# Substitutions in an antibody Fv against a STAS-like domain-containing protein

The target is a STAS-like domain-containing protein from Pseudomonas.

Target sequence (residues cited without a prefix): MNAMTIYVAKDFTRMPCVRNREDGKNSGEEFRDEILLPALRTNDQVVVDLDGVLSLGSSFLEEAFGGLVRKGYFTAKELGAKLVLKFQLASYVEETWGYIKIARKES

Starting Fv (heavy chain H:, light chain L:, each numbered sequentially): VH: EVQLVESGGGLVQPGGSLRLSCEASEITISNYGMNWVRQAPGKGLEWVSIILSSGLISYADSVKGRFTISRDNSKNTMYLQMNSLRAEDTAVYYCARSLRGWTPGFWGQGTLVTVSS VL: QSVLTQPPSVSAAPGQKVTISCSGSSSSNVVFVISWYQQLPGTAPKLLIYDDDERPSGIPDRFSGSKSGTSATLGITGLQTGDEADYYCGTRDNVRNVYVFGGGTKLTVL

The two are predicted to dock like this:
């Protein structure tokens, strides 16, 4: 029963606002591929702590978290069991789980 | 055989304090989420608190600021420090090891806390 | 936030099938992953179903779970008098990061 916490502001960026690598540095795509996905694959539980970011973009959240489902890495049910999202503003947490819930595997 | 044994229950006056213990055998509690769940006499289950293996702690709103969950890994024991107790805190308190992080999957037999004048 | 609603009671005869419903609040826009618990009189709760439809080791397959949207159902076939108990559903509220139980359903075997 392994567990891990990712501190986005400390470990990645204080400005998670960019969707894809082609849009800029510290993108949701980069966070997903380089940090979030490896953590989810090697741990039974992953806490993503968003406290301390200076802004938080919907496109970042959709790419990083909705993209887990769209790319076929995890189902929404699996993420409901493995992923914990922590942030001081609950509306952003709810929005992010919404992206996970409505996402469909591509192709 | 995995066992969870709660202790520390008893009679306490309103405003008083009590510390519950949950001692585990045949598992290492720091590898699991560990829960407190309570049940008032004749009522349903009420989740109270969790400490995840990652160290994340969460509380039900009804106990925030009054109850503190902790663990001592050297004793393989989880605790619930209950302060400022109220009559509505009267319940059997269960400890439970999570399955898959949060779901209370394996339960102890409970310890009774009575808060009464 | 997340609220799980169960009927207060259900009943059926020995050998029959019974279902117990668990409905999530429509105000919760979260991913529900439902577990079910049995509490026999005078005993601690026991996990029956996790991840909507999975049985822990030792739970017979006459207990089953299903979920559609925010509604979940526990099914019990081949009902036995020893199945008289309170049954609870539960889920993590993944917005507030708390755990929530339903109000419970008393099953009576007539």
């Amino acid at each position: 029963m392994n567990a891990m916490t990712i501190y986005v502001a400390k470990d990645f960026t204080r400005m998670p606002c960019v969707r894809n690598r082609e849009d800029g540095k510290n993108s949701g795509e980069e966070f997903r591929d380089e940090i979030l996905l490896p953590a989810l694959r090697t741990n039974d539980q992953v806490v993503v702590d968003l406290d301390g970011v200076l802004s938080l973009g919907s496109s970042f959240l959709e790419e990083a978290f909705g993209g887990l489902v769209r790319k076929g890495y995890f189902t929404a049910k699996e993420l409901g069991a493995k992923l914990v999202l922590k942030f001081q503003l609950a509306s952003y947490v709810e929005e992010t789980w919404g992206y996970i819930k409505i996402a469909r595997k591509e192709s | 055989e995995v066992q969870l044994v709660e202790s520390g229950g008893g009679l306490v006056q309103p405003g008083g304090s009590l510390r519950l213990s949950c001692e585990a055998s045949e598992i290492t509690i720091s590898n699991y989420g560990m829960n407190w769940v309570r049940q008032a006499p004749g009522k349903g289950l009420e989740w109270v608190s969790i400490i995840l293996s990652s160290g994340l702690i969460s509380y039900a709103d009804s106990v925030k600021g009054r109850f503190t969950i902790s663990r001592d890994n050297s004793k393989n024991t989880m605790y619930l420090q209950m302060n400022s107790l109220r009559a509505e805190d009267t319940a059997v308190y269960y400890c439970a090891r999570s399955l898959r992080g949060w779901t209370p999957g394996f339960w102890g037999q409970g310890t009774l806390v009575t808060v009464s004048s | 936030q997340s609220v799980l609603t169960q009927p207060p009671s259900v009943s059926a005869a020995p050998g029959q099938k019974v279902t117990i419903s668990c409905s999530g609040s429509s105000s919760s826009n979260v991913v529900f992953v439902i577990s079910w618990y049995q509490q026999l009189p005078g005993t601690a709760p026991k996990l029956l179903i996790y991840d909507d439809d999975e049985r822990p080791s030792g739970i017979p397959d006459r207990f089953s779970g299903s979920k559609s949207g925010t509604s979940a159902t526990l099914g019990i076939t081949g009902l036995q008098t020893g199945d008289e108990a309170d049954y609870y559903c539960g889920t993590r509220d993944n917005v507030r990061n708390v755990y929530v139980f339903g109000g419970g359903t008393k099953l009576t075997v007539l």

All structures are modelled, and all binding effects are predicted from those models rather than measured.

1. Checked in silico, L:V31L with L:V33P and L:R92G looks like a large downgrade from the starting design, which remains the incumbent. In CDR-L1, L:Val31 rests on the helical residues Ala76, Trp97 and Lys101, whereas leucine keeps only Lys101. Proline at L:33 loosens the contact with Gly80. Glycine in CDR-L3 removes the hydrogen bonds from L:Arg92 to the backbone of Gly80 and Leu83, and CDR-L2 loses its polar contacts with Lys77. Any of these losses could contribute.

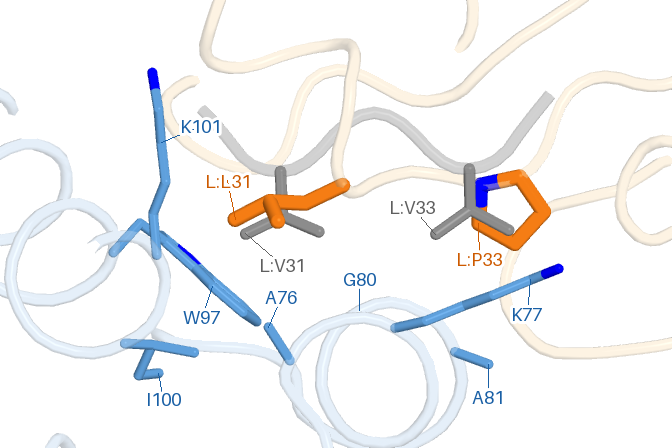
L:V31L and L:V33P near target Ala76, Gly80, Trp97 and Lys101, with old side chains gray, new ones orange and target residues blue. In every panel, a dashed line is a polar contact in that particular model; the description keeps to bonds found in a majority of the models.

2. Predicted binding after L:D51Q, L:D52W and L:V95R is far weaker. In the incumbent, L:Asp51 makes a backbone hydrogen bond to Lys77, L:Asp52 lies at the edge of that lysine, and L:Val95 contacts Ala90 and Glu94. The variant cannot be placed reliably, so its contacts are unknown. Removing negative charge beside Lys77 is one plausible cost.

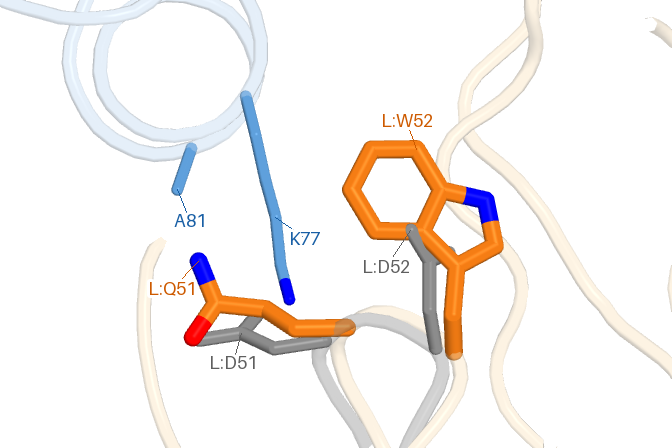
L:D51Q and L:D52W beside target Lys77 and Ala81, with the variant overlaid on the earlier design's pose.

3. Predicted affinity for the variant combining L:R92G, L:N94S and L:V95L falls sharply. These CDR-L3 substitutions replace the arginine that bonds to the target backbone, the asparagine lying against Trp97, and the valine on Ala90 and Glu94. Again the model gives no dependable binding position. L:R92G is shared with variant 1, which casts suspicion on it without isolating it.

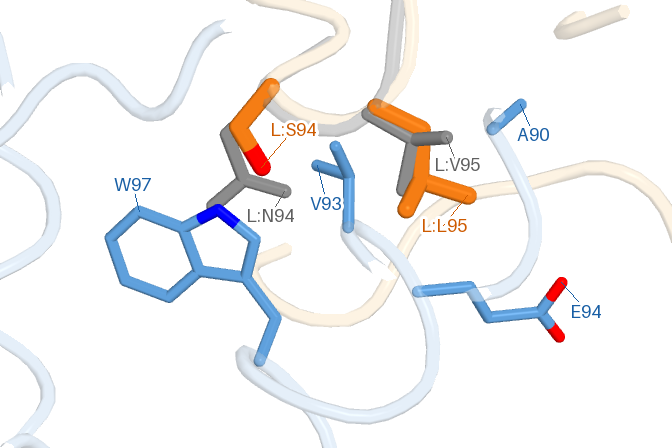
L:N94S and L:V95L near target Ala90, Val93, Glu94 and Trp97.

4. Given H:L56I, the binder is predicted to bind less well. H:Leu56 in CDR-H2 sits on the strand residue Val47, and isoleucine keeps that contact while also reaching Lys86. The contacts do not explain the decline, and leucine stays.

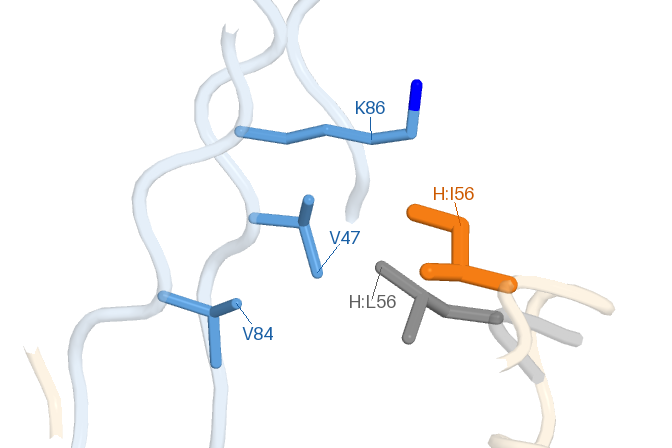
H:L56I beside target Val47, Val84 and Lys86.

5. Together, H:S53P, L:V30N and L:D52E are predicted to roughly preserve the incumbent's affinity. All replace residues that only graze the target. Proline settles on Ala3, asparagine makes a backbone hydrogen bond to Lys101, and the longer glutamate forms a salt bridge with Lys77. The added contacts bring no net computed benefit, and the substitutions are not kept.

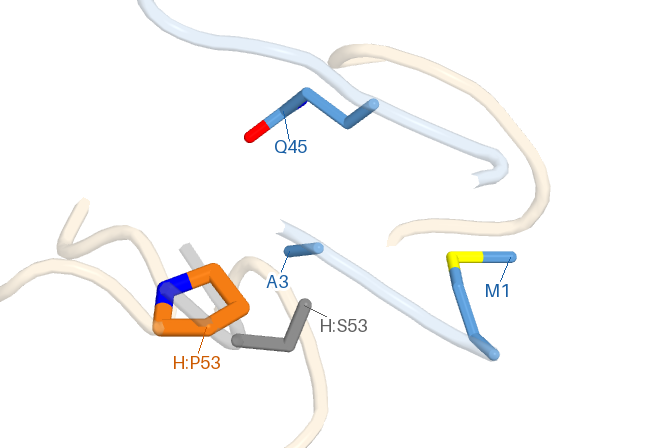
H:S53P near target Met1, Ala3 and Gln45.

6. In silico, L:V95I looks like a wash. Valine contacts Ala90 and Glu94, while isoleucine contacts Glu94 and Trp97. The extra carbon seems to trade one packing partner for another, and the incumbent stands.

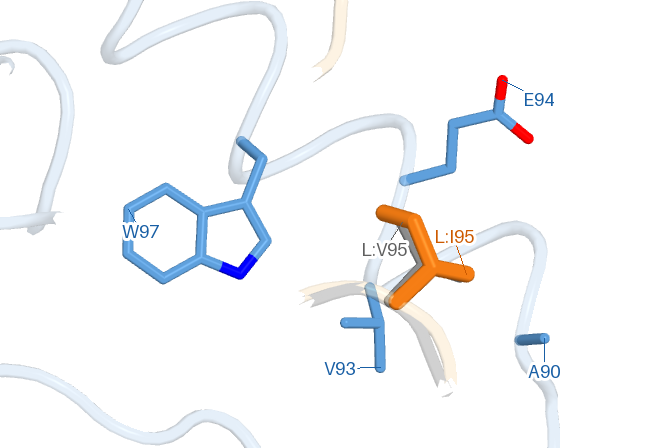
L:V95I among target Ala90, Val93, Glu94 and Trp97.

7. Modelled binding after L:V33I is stronger, and this variant becomes the incumbent. Valine lies against Gly80, whereas isoleucine reaches Lys77 and Ala81 on the same helix. Nearby, L:Phe32 gains Ala76, and H:Leu52 gains Gln45. A slightly longer branched side chain probably covers more of the nonpolar surface offered by the alanine and the lysine's hydrocarbon stem.

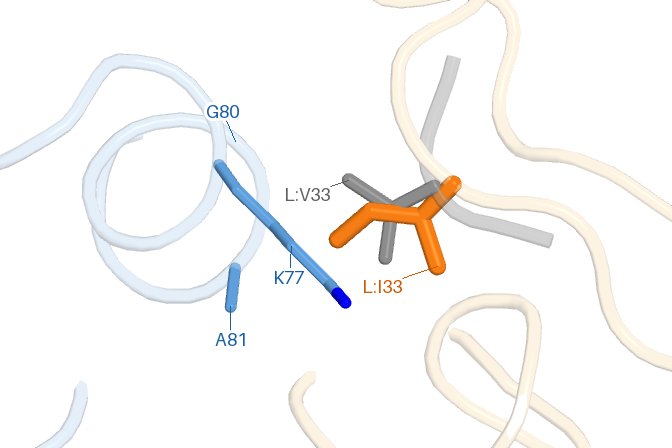
L:V33I against target Lys77, Gly80 and Ala81.

8. Predicted affinity for the H:S54T variant goes up, and the substitution is carried forward. Serine in CDR-H2 only skims Ala3, Thr5, Gln45 and Val47. Threonine packs against the strand residues Ala3, Met4 and Val47, which suggests that its added methyl group fills a small gap. Elsewhere, L:Asn29 gains a hydrogen bond to the Glu94 backbone and contacts Glu94 and Trp97, while H:Tyr32 and L:Phe32 lose packing. The benefit may therefore be partly indirect.

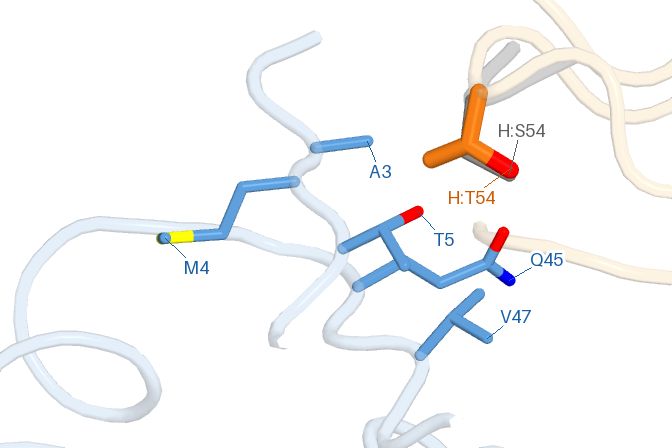
H:S54T near target Ala3, Met4, Thr5, Gln45 and Val47.

9. If the binder is given H:G33N, H:L99E and L:N94Q, it is predicted to bind better, and all three enter the incumbent. Asparagine in CDR-H1 hydrogen-bonds to Gln45, where glycine made no lasting contact. Glutamine at L:94 keeps the packing and backbone hydrogen bond that asparagine made with Trp97, and also reaches Gly80, bonding to its backbone. Position H:99 in CDR-H3 has no persistent contact before or after. The new polar contacts are plausible contributors, but no substitution can be credited alone.

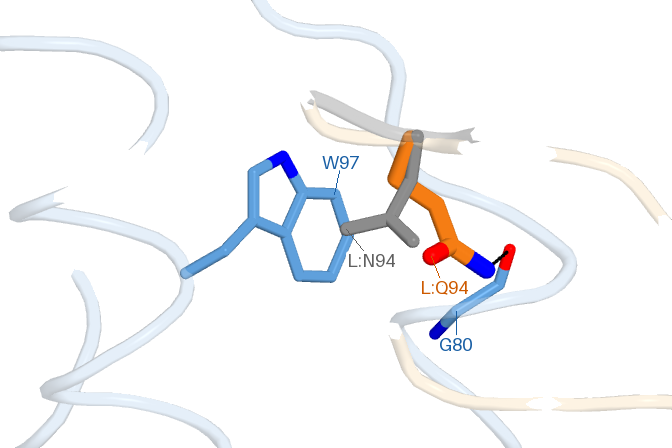
L:N94Q between target Gly80 and Trp97.

10. H:L52W, compared with the incumbent, is predicted to reduce affinity. Leucine in CDR-H2 sits at the fringe of Gln45, Val47 and Val84. Tryptophan adds a hydrogen bond to Gln45, but L:Ile33 loses Ala81. The bulky ring may disturb how the Fv seats, so leucine is retained.

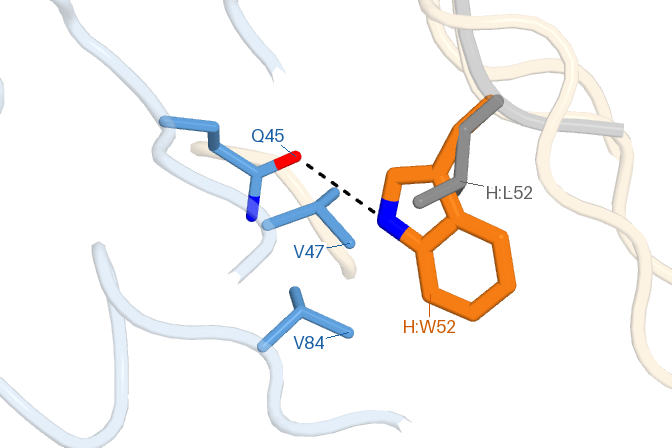
H:L52W near target Gln45, Val47 and Val84.

11. Checked in silico, L:Q94L looks neutral and is not adopted. Leucine keeps the packing on Gly80 and Trp97 and the backbone hydrogen bond to Trp97, but its side chain cannot bond to Gly80. L:Asn29 loses its contacts with Glu94 and Trp97, while L:Val31 gains Ala76 and L:Val95 gains Ala90. The glutamine's bond to Gly80 thus appears dispensable, or else is offset by the new packing.

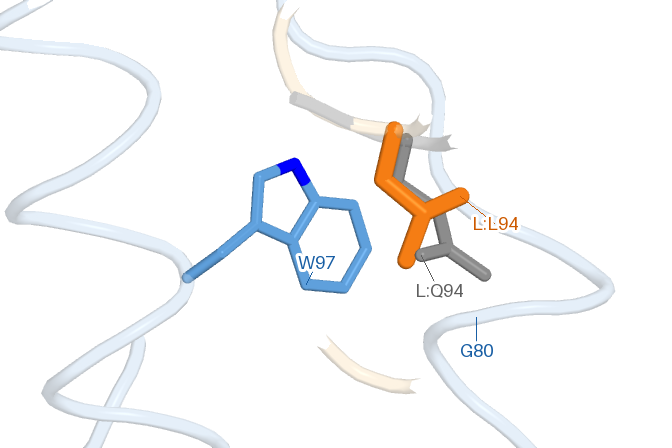
L:Q94L between target Gly80 and Trp97.

12. Computed binding after H:S53F is weaker, leaving the incumbent unchanged. Serine only brushes Met1, Ala3 and Gln45, whereas phenylalanine lies across Met1, Asn2 and Ala3. The contacts give no clear reason for the loss, although a chain terminus is often mobile and may be a poor support for a large ring.

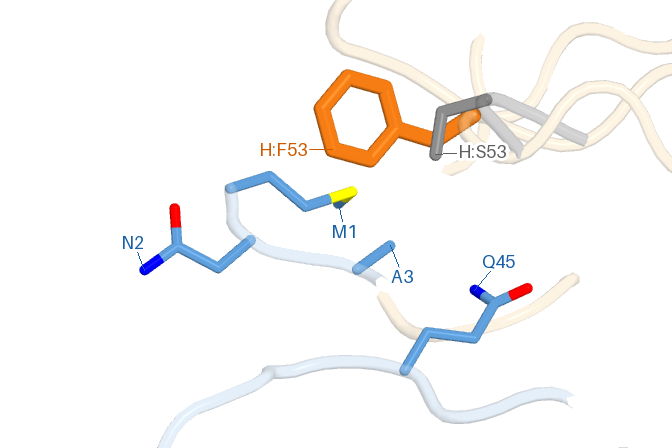
H:S53F near target Met1, Asn2, Ala3 and Gln45.

13. Predicted affinity for the variant with L:I33L, L:R92K and L:Q94K drops steeply. Leucine keeps the isoleucine's contacts, which now span Lys77, Gly80 and Ala81. Lysine at L:94 still lies on Gly80 and Trp97, but without hydrogen bonds. Lysine at L:92 loses the arginine's bonds to the Gly80 and Leu83 backbone and most of its contact with Val84. Positive charge alone may not replace the guanidinium group, which can donate to several carbonyls at once.

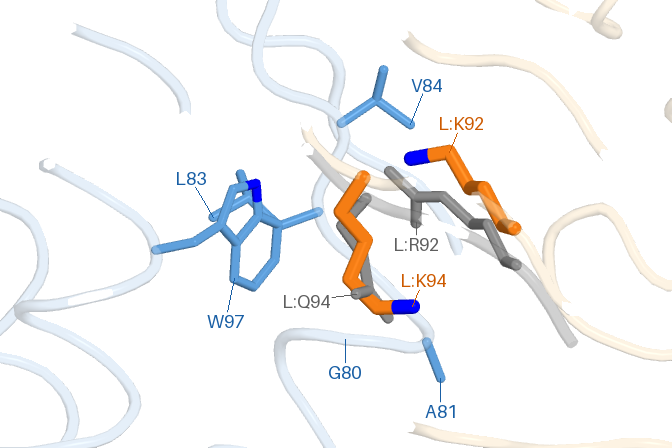
L:Q94K and L:R92K near target Gly80, Leu83, Val84 and Trp97.

14. Given L:Q94K alone, the binder is expected to bind about as well as the incumbent, so glutamine stays. Lysine gives up the hydrogen bond to Gly80 but keeps the packing on Gly80 and Trp97 and the backbone bond to Trp97. As with leucine, a hydrocarbon stretch seems sufficient here. The loss in variant 13 therefore points to L:R92K, L:I33L or an effect of the combination.

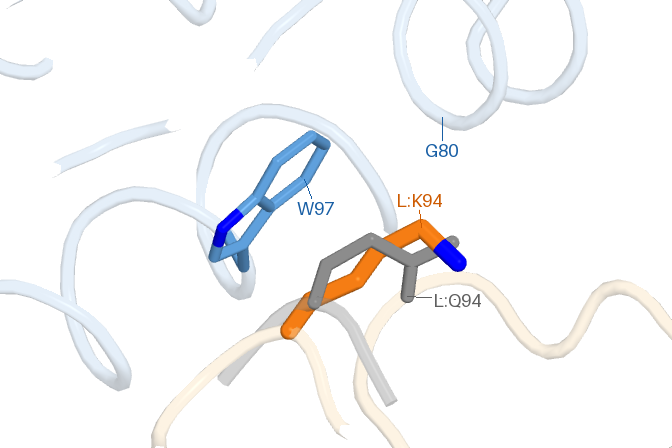
L:Q94K between target Gly80 and Trp97.

15. H:L52T, L:S28Y and L:R92L together are predicted to reduce affinity greatly relative to the incumbent. Threonine loses the leucine's marginal contacts, and tyrosine in CDR-L1 exchanges a backbone hydrogen bond to Lys101 for packing on Glu94. Leucine at L:92 has no donor in its side chain and makes no lasting contact with the target. Gains at Thr5 and Lys77 do not compensate. The result again implicates the loss of L:Arg92, though other substitutions accompany it.

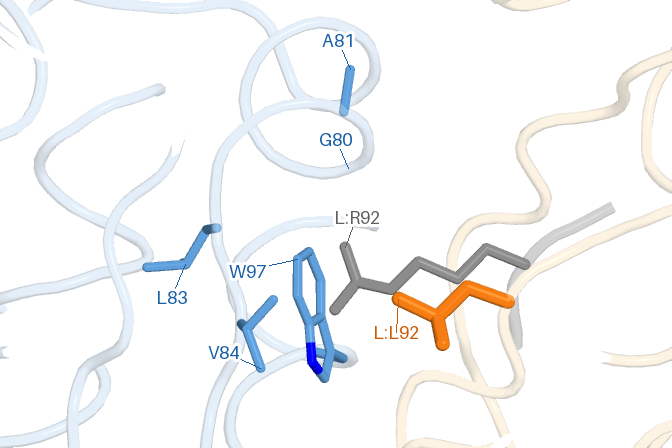
L:R92L near target Gly80, Leu83, Val84 and Trp97.

16. In silico, L:V30Q with L:D52Y and L:V95M looks like a major downgrade, and the Fv shifts on the target. Position L:30 loses its backbone hydrogen bond to Lys101, and tyrosine removes the salt bridge that L:Asp52 makes with Lys77 in the incumbent. Methionine at L:95 leaves Glu94 and contacts Ala76, Gly80, Trp97 and Lys101. H:Thr54 and H:Leu56 both lose Val47. The new position apparently fits less well, but the substitution responsible cannot be identified.

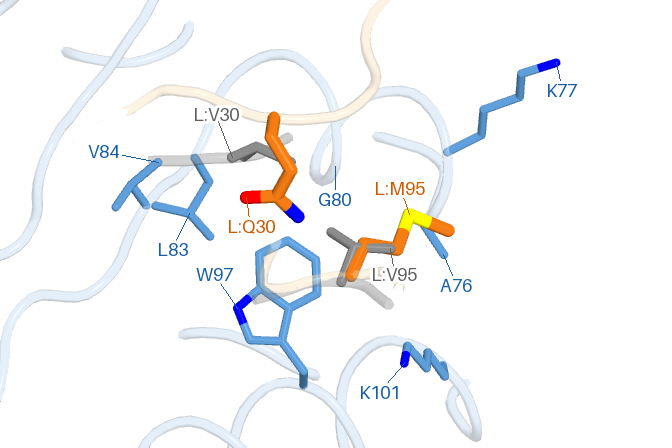
L:V95M and L:V30Q near target Ala76, Gly80, Val84, Trp97 and Lys101, with the old binder overlaid on the new pose.

The best design overall is variant 9, which carries L:V33I, H:S54T, H:G33N, H:L99E and L:N94Q. It is predicted to bind far better than the starting Fv, and its interface is modelled with confidence.

Final sequence: VH: EVQLVESGGGLVQPGGSLRLSCEASEITISNYNMNWVRQAPGKGLEWVSIILSTGLISYADSVKGRFTISRDNSKNTMYLQMNSLRAEDTAVYYCARSERGWTPGFWGQGTLVTVSS VL: QSVLTQPPSVSAAPGQKVTISCSGSSSSNVVFIISWYQQLPGTAPKLLIYDDDERPSGIPDRFSGSKSGTSATLGITGLQTGDEADYYCGTRDQVRNVYVFGGGTKLTVL

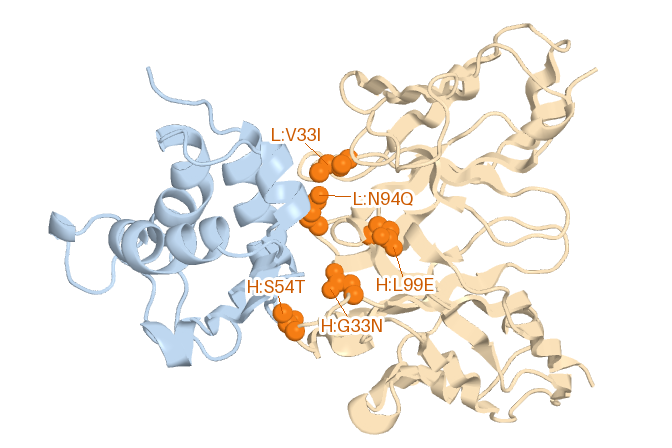
The final complex, with the target pale blue, the binder pale orange and side chains that differ from the start as orange spheres.

On the target's helices, the predictions favor modest nonpolar side chains and polar contacts with the backbone. Isoleucine at L:33 covers Lys77, Gly80 and Ala81, while L:Val31, L:Gln94 and L:Val95 surround Trp97. Position L:94 tolerates leucine or lysine, and L:95 tolerates isoleucine. L:Asn29 and L:Asn97 bond to the backbone of Glu94 and Leu85, respectively. Arginine at L:92, bonded to the backbone of Gly80 and Leu83, appears worth keeping, as does acidic character at L:51 and L:52 beside Lys77. Every variant that removes either feature is predicted to bind far worse, although each also carries other substitutions.

On the target's strands, the predictions favor threonine at H:54 against Ala3, Met4 and Val47, and leucine over isoleucine at H:56. H:Asn33 supplies a polar partner for Gln45, and H:Trp102 covers Val84, though neither is tested alone. Large aromatic rings at H:52 and H:53 are disfavored even when they add contacts. The clearest predicted gains come from enlarging a side chain by a single carbon at L:33 and H:54, where the binder already meets the target.